# Shaping a minibinder against a ubiquitin-like protein

The starting design is a helical minibinder of 82 residues, and the prediction finds no dependable way for it to sit on its target, a ubiquitin-like domain-containing protein from Peronosporaceae.

Target sequence: MSEEVPPTTDATNGEDKKKAEAITIRVKDQSGEETFFKVKPNTKMDKIFSAYAQRKGVPAAALRFLLDGTRISGDQTPKMLELEDQDQIDCALEQVGGFRC

Starting design: SEAAKKMIAKILKSTAIIRMNLSTSMLQAIRERMARAKKRAEEGEKEEAEKELKELKELKKEVKAIYRANLEIIAELERANQ

Predicted structure:
């Protein structure tokens, strides 16, 4: 199933009793492939990172996530990052920082 | 000529990297300013904070577009350089 063409309508009625203000976040990898996540503003980002890593079949520790070029941590939330609907997060391979030998 | 195309591509890639890095710094600064303005709105300075938030949201959209355009240029140039 490809995430480039979301078939879902914007109105999801199954859970509207919660008055959720969920937003859709777009995670784009180095190949340009986008994966969409619908999340609430108080959801910890590590839930998104873990779900993404599992979908890609890699450990989450192998990935880093960037918001507009700035690294974000799993302890942050969309509310803390002031993410808006359709905001893009870039995913890249974790560099082995400082390892030169 | 192909040699001229390669030289131009290298210059374009360097320029795009600089623009992308600048855009990232600008977006980080905008995000921080928006967080402070949102806090001021909650603390009672509503009119000024909401005006600033609106202006910052518009600027954020423009800088994000610049960031994305340069990221795409880099990606295209890297594909061409394989």
């Amino acid at each position: 199933m490809s995430e480039e063409v979301p078939p879902t309508t914007d109105a999801t009625n199954g859970e509207d009793k919660k008055k959720a203000e969920a937003i859709t976040i777009r995670v784009k990898d180095q190949s340009g492939e986008e994966t969409f996540f619908k999340v609430k503003p108080n959801t910890k980002m590590d839930k998104i990172f873990s779900a993404y890593a599992q979908r890609k079949g890699v450990p989450a520790a192998a990935l880093r996530f960037l918001l507009d070029g700035t690294r974000i941590s799993g302890d942050q939330t969309p509310k803390m990052l002031e993410l808006e609907d359709q905001d893009q997060i870039d995913c890249a391979l974790e560099q082995v920082g400082g390892f030169r030998c | 000529s192909e040699a001229a195309k390669k030289m131009i591509a290298k210059i374009l890639k360097s320029t795009a990297i600089i623009r992308m890095n600048l855009s990232t710094s600008m977006l980080q600064a905008i995000r921080e300013r928006m967080a402070r303005a949102k806090k001021r709105a909650e603390e009672g300075e509503k009119e000024e904070a909401e005006k600033e938030l609106k202006e910052l949201k518009e600027l954020k959209k423009e800088v994000k577009a610049i960031y994305r355009a340069n990221l795409e240029i880099i990606a295209e140039l890297e594909r061409a350089n394989q």

All structures and binding outcomes here are computational estimates, and none has been measured. Each candidate is made from the parent, the best design so far, and is compared with it. Mutations are always in the binder.

## The two helices and their target neighbours

R68, on the binder's second helix, has no partners that can be assigned yet. Will R to Y at position 68 let the binder engage the target more strongly? Yes, it is predicted to, and this candidate becomes the parent. Y68 hydrogen-bonds to the target's strand residues Q88 and D90 and rests against D90. A rigid ring with a polar tip may settle here more readily than flexible arginine.

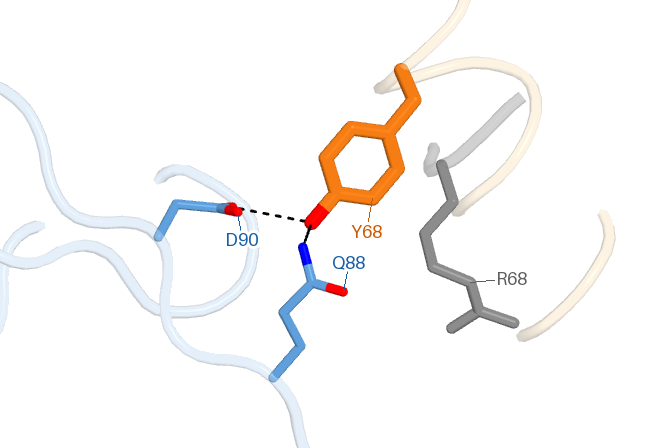
R to Y at position 68, with the old side chain in gray, the new one in orange, and target Q88 and D90 in blue. Only one of the repeated predictions is pictured each time, with dashes for its possible hydrogen bonds; the description keeps to bonds found in a majority of the models.

On the first helix, L27 lies against the target's loop residue D68. Is L to Y at position 27 something I'd regret ordering? Probably; predicted binding gets far worse. The binder loses its defined placement, perhaps because the ring needs more room than leucine does.

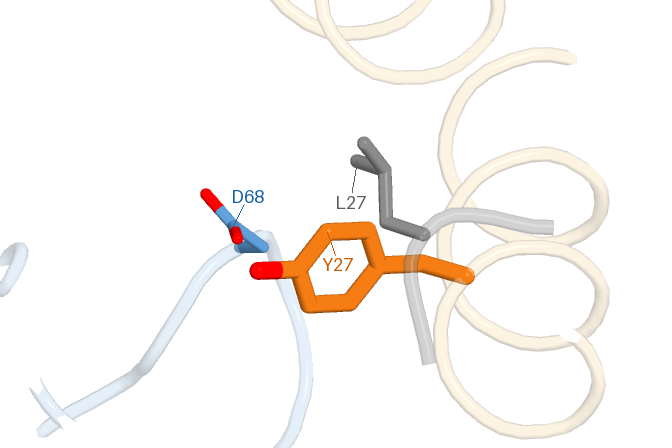
L to Y at position 27, beside target D68.

K60, on the second helix, grazes the target's E84 and D87. Is K to E at position 60 a gain or a loss for binding? Seemingly a large loss, by the prediction. No reliable complex emerges. A negative charge beside two acidic loop residues is probably repelled, even with little direct contact.

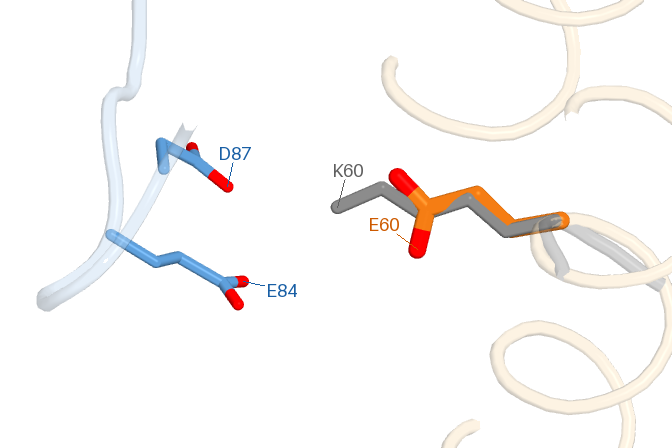
K to E at position 60, overlaid on the parent's pose near target E84 and D87.

On the first helix, E32 brushes target E82, and M34 brushes target E84. Will E to N at position 32 with M to H at position 34 strengthen the hold? No, the modelled hold is weaker. The binder's position becomes uncertain, and such faint contacts do not reveal why, or which mutation is responsible.

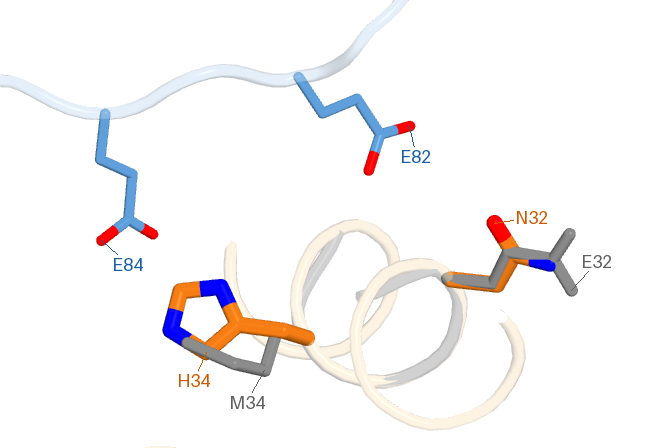
E to N at position 32 and M to H at position 34, overlaid on the parent's pose near target E82 and E84.

Binder L27 leans on target D68, while binder R31 lies against L67, forms salt bridges with D68 and D87, and hydrogen-bonds to the E82 backbone. Would I regret ordering L to R at position 27 with R to Y at position 31? Probably; computed binding falls sharply. The complex no longer takes a clear shape. Losing either the leucine's fit or the arginine's charge pairing could contribute.

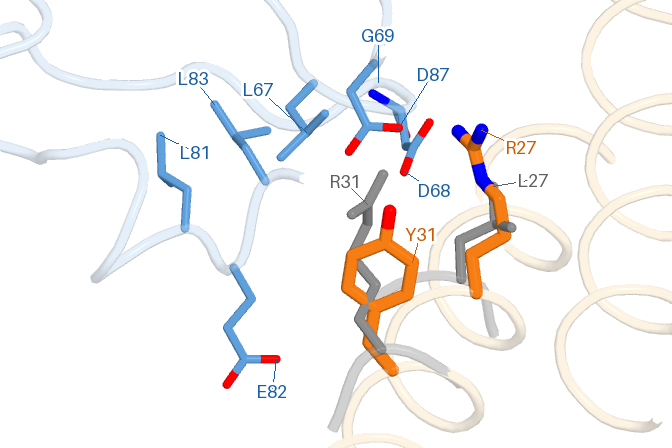
L to R at position 27 and R to Y at position 31, overlaid on the parent's pose with target residues including L67, D68, E82 and D87.

Binder Y68 is hydrogen-bonded to target Q88 and D90. Would you call Y to N at position 68 a gain or a loss? A predicted loss, with no trustworthy placement. Asparagine can form hydrogen bonds too, but probably lacks the ring's reach and surface.

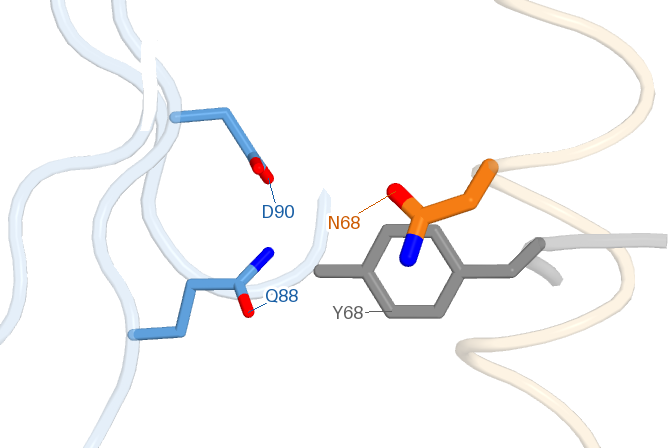
Y to N at position 68, with target Q88 and D90.

## Around target E82 and the loop from D68 to T70

A35, on the first helix, only just reaches target E82, and L71, on the second, has no lasting partner. Will A to K at position 35 with L to K at position 71 make the binder engage more strongly? Yes, in the prediction, and both are carried forward. K35 lies against E82, and K71 forms a salt bridge with target D90. Elsewhere, binder Q28 gains a hydrogen bond to target T70, and binder K38 a salt bridge with E82. Positive charge plausibly suits this acidic surface, though neither lysine can take the credit alone.

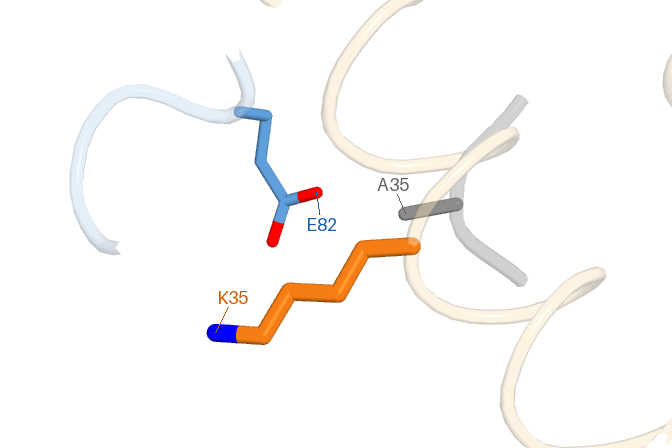
A to K at position 35, beside target E82.

Binder T24 hydrogen-bonds to the backbone of target D68. Binder Y67, on the second helix, covers D68 and G69 and hydrogen-bonds to the G69 backbone. Is T to M at position 24 with Y to D at position 67 an order I'd regret? Probably; expected binding is much worse, and the binder cannot be placed reliably. Methionine lacks threonine's hydroxyl, and aspartate replaces a ring with a negative charge near D68, so either could be at fault.

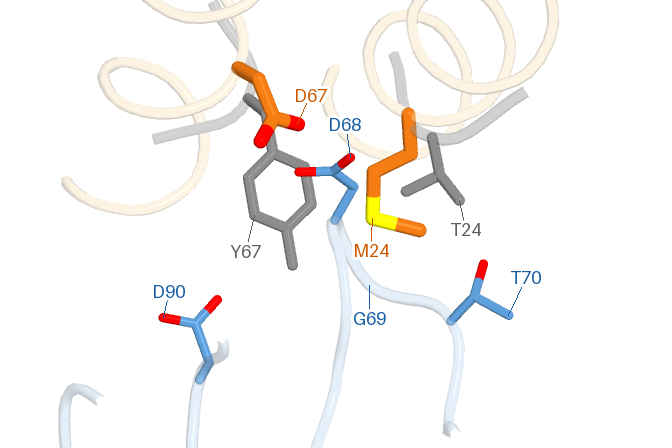
T to M at position 24 and Y to D at position 67, overlaid on the parent's pose with target D68, G69, T70 and D90.

Binder R31 touches target L67, pairs with D68 and bonds to the E82 backbone, while binder K35 rests on E82. Is R to F at position 31 with K to H at position 35 a gain or a loss? Seemingly neither; the prediction is a wash, and the parent stays. F31 lies against E82, H35 makes no lasting contact, and binder Y68 trades its hydrogen bond with target D90 for one with D68. The new contacts may offset those lost.

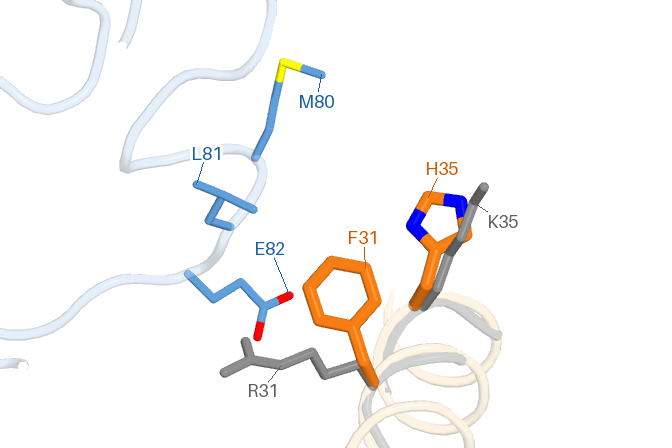
R to F at position 31 and K to H at position 35 near target M80, L81 and E82, with the parent overlaid on the new pose.

Q28, on the first helix, hydrogen-bonds to target T70. Will Q to E at position 28 tighten the interaction? Yes, modelled binding is stronger, making this the new parent. E28 keeps the bond and also nestles against T70, while binder Y68 gains a hydrogen bond to target D68. A carboxylate may be the better acceptor for threonine's hydroxyl.

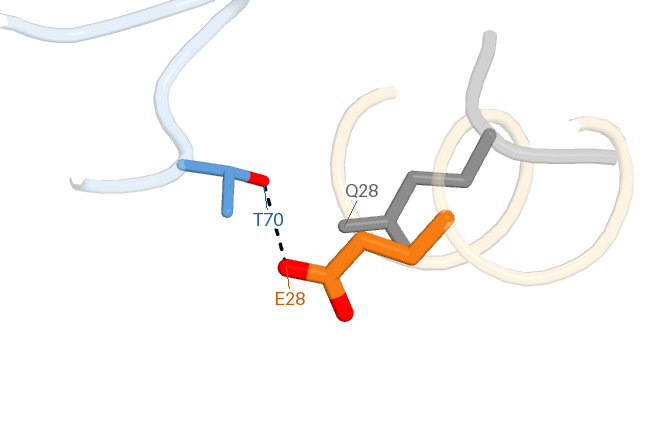
Q to E at position 28, beside target T70.

The ring of binder Y67 spans target D68 and G69, with a hydrogen bond to the G69 backbone. Would I be sorry to order Y to L at position 67? Probably; predicted binding drops steeply, leaving no settled arrangement. Glycine leaves the loop's backbone exposed, and a flat ring likely covers it better than branched leucine can.

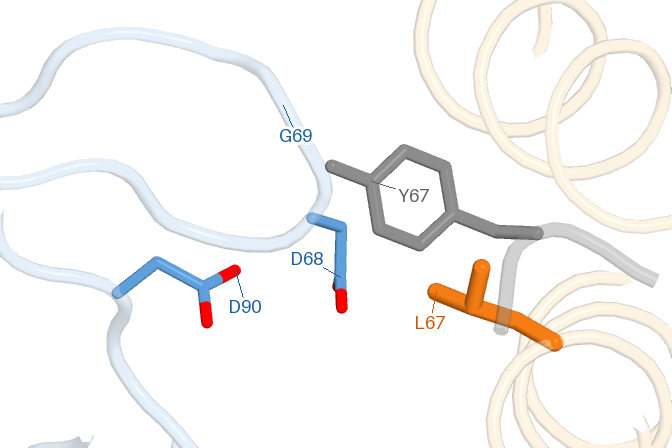
Y to L at position 67, with target D68, G69 and D90.

Binder K60 now bonds to the backbone of target E82 and forms a salt bridge with E84, while binder Y67 still covers D68 and G69. Does K to Q at position 60 with Y to R at position 67 come out as a gain or a loss? A heavy computed loss, with no clear docking. A charge pair and a ring disappear together, and the earlier candidates suggest that both could matter.

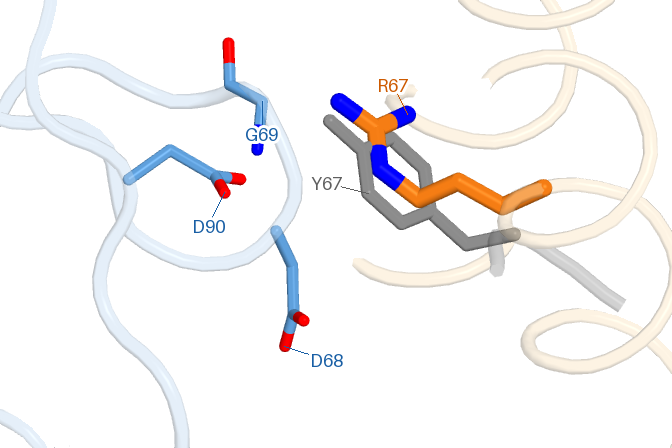
Y to R at position 67, with target D68, G69 and D90.

Binder L27 sits against target D68, and K57, on the second helix, skims target E84. Will L to F at position 27 with K to G at position 57 give a stronger hold? No, a far weaker one is predicted, and the placement is unresolved. The ring may crowd D68, or glycine may loosen the helix.

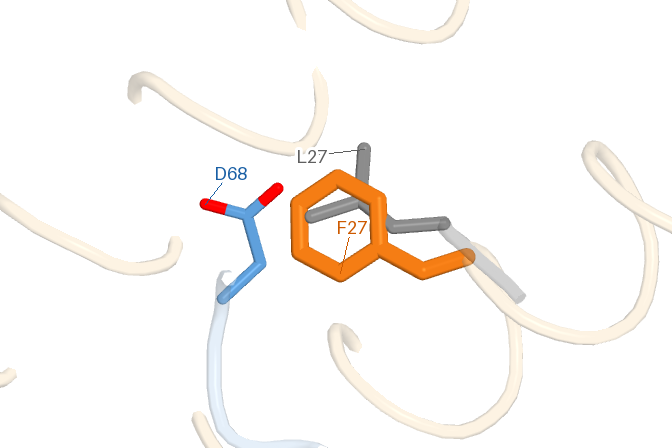
L to F at position 27, beside target D68.

With L27 still against target D68, would I regret ordering L to Y at position 27 on the present parent? Probably; modelled binding is again far worse, with no dependable fit. The contacts gained since the earlier attempt apparently do not make up for a ring here.

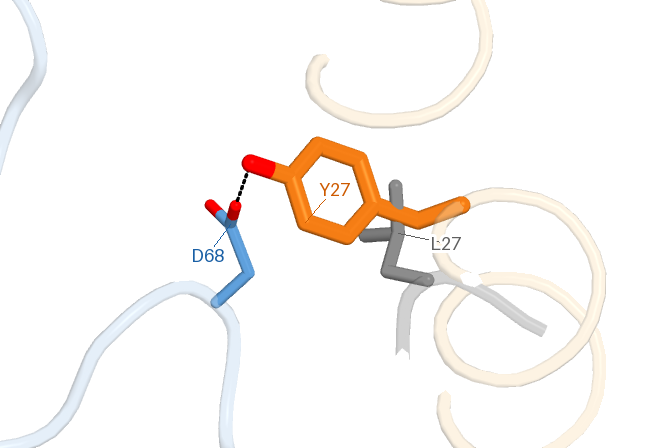
L to Y at position 27, next to target D68.

## The rim of the interface and the tyrosine pair

Binder M34 now makes only glancing contact with target E82. In your view, is M to I at position 34 a gain or a loss? Seemingly a gain in predicted binding, and it joins the parent. I34 touches E82 just as lightly, so the contacts do not explain the improvement.

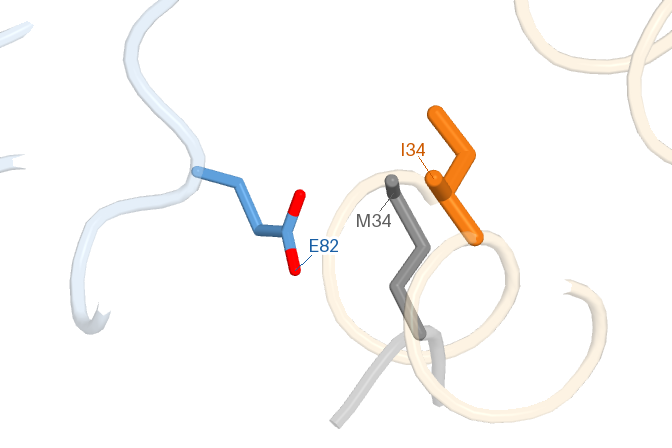
M to I at position 34, near target E82.

Binder Y68 hydrogen-bonds to target D68 and leans on Q88. Will Y to E at position 68 let the binder engage more strongly? No, less strongly, as computed. The glutamate sits close to the target's D68, so repulsion between like charges probably adds to the loss of the ring.

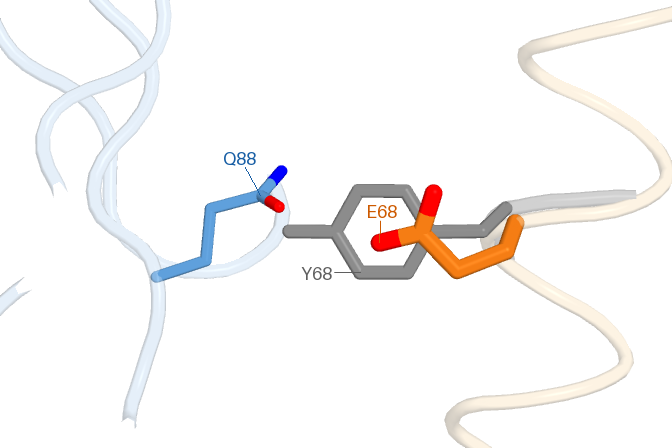
Y to E at position 68 near target Q88, with the parent overlaid on the new pose.

Binder Y67 lies over target D68 and G69 and bonds to the G69 backbone. Is Y to F at position 67 something I'd regret ordering? Not really; predicted binding is about the same, and the parent keeps its tyrosine. F67 covers the same residues without the hydrogen bond. Set beside the results with leucine, aspartate and arginine, this suggests that the ring matters more than its hydroxyl.

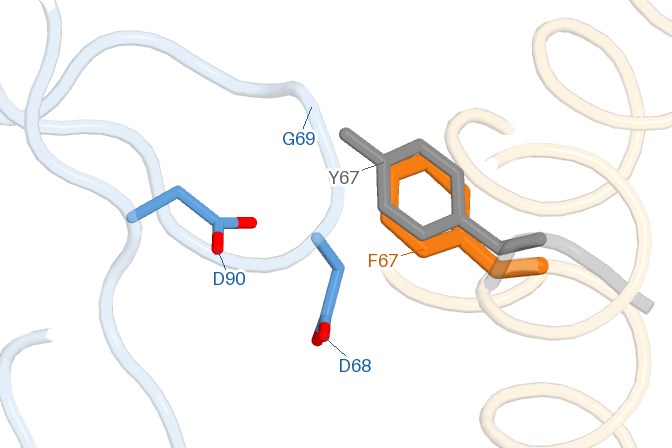
Y to F at position 67, with target D68, G69 and D90.

Neither S23, on the first helix, nor A69, on the second, keeps steady contact with the target. Is S to A at position 23 with A to G at position 69 a gain or a loss? A predicted gain, and both are kept. The new residues also lack lasting partners, so the contacts offer no explanation, and neither mutation can be singled out.

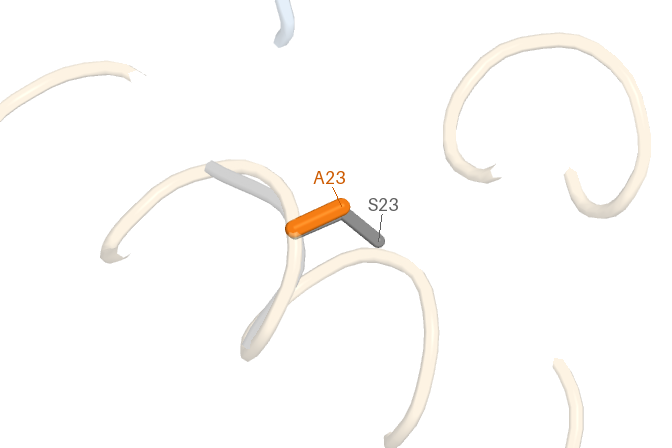
S to A at position 23, with no target residue near enough to draw.

## The whole interface

That last candidate is the best overall, predicted to bind far better than the starting design and with a confidently modelled interface. It carries the new residues A23, E28, I34, K35, Y68, G69 and K71.

Final design: SEAAKKMIAKILKSTAIIRMNLATSMLEAIRERIKRAKKRAEEGEKEEAEKELKELKELKKEVKAIYYGNKEIIAELERANQ

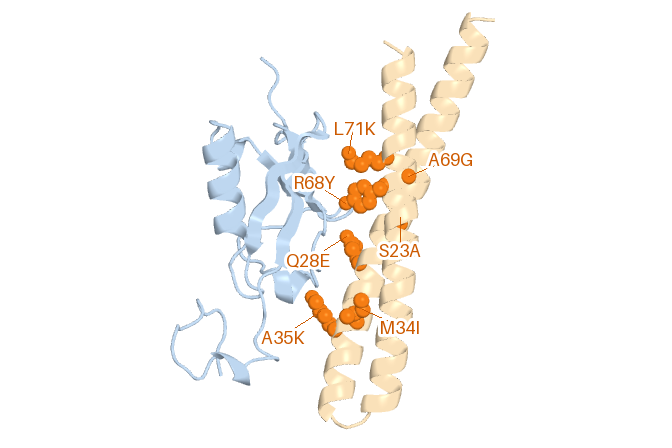
The final complex, with the target in pale blue, the binder in pale orange, and side chains that differ from the start as orange spheres.

The predictions favor a binder that fits closely around the target's loop from L67 to T70. On the first helix, T24 bonds to the D68 backbone, leucine at 27 rests against D68, and glutamate at 28 bonds to T70. The second helix does best with an aromatic ring at 67, either Y or F, and a tyrosine at 68 that reaches target D68 and Q88.

Around that loop, they favor positive side chains facing the target's acids. Binder R31 pairs with D68, K64 with D68 and D87, K60 with E84, and K38 with E82, while binder K35 lies on E82 and bonds to the M80 backbone. Not every charge appears essential, since R31 and K35 can be replaced together with little predicted change. Isoleucine at 34 and the binder's A23 and G69 pair are favored for reasons that remain unclear.

The changes to avoid, on these predictions, are a bulky ring at 27, loss of the ring at 67 or 68, and a negative charge at 60 or 68, where the target presents acids of its own.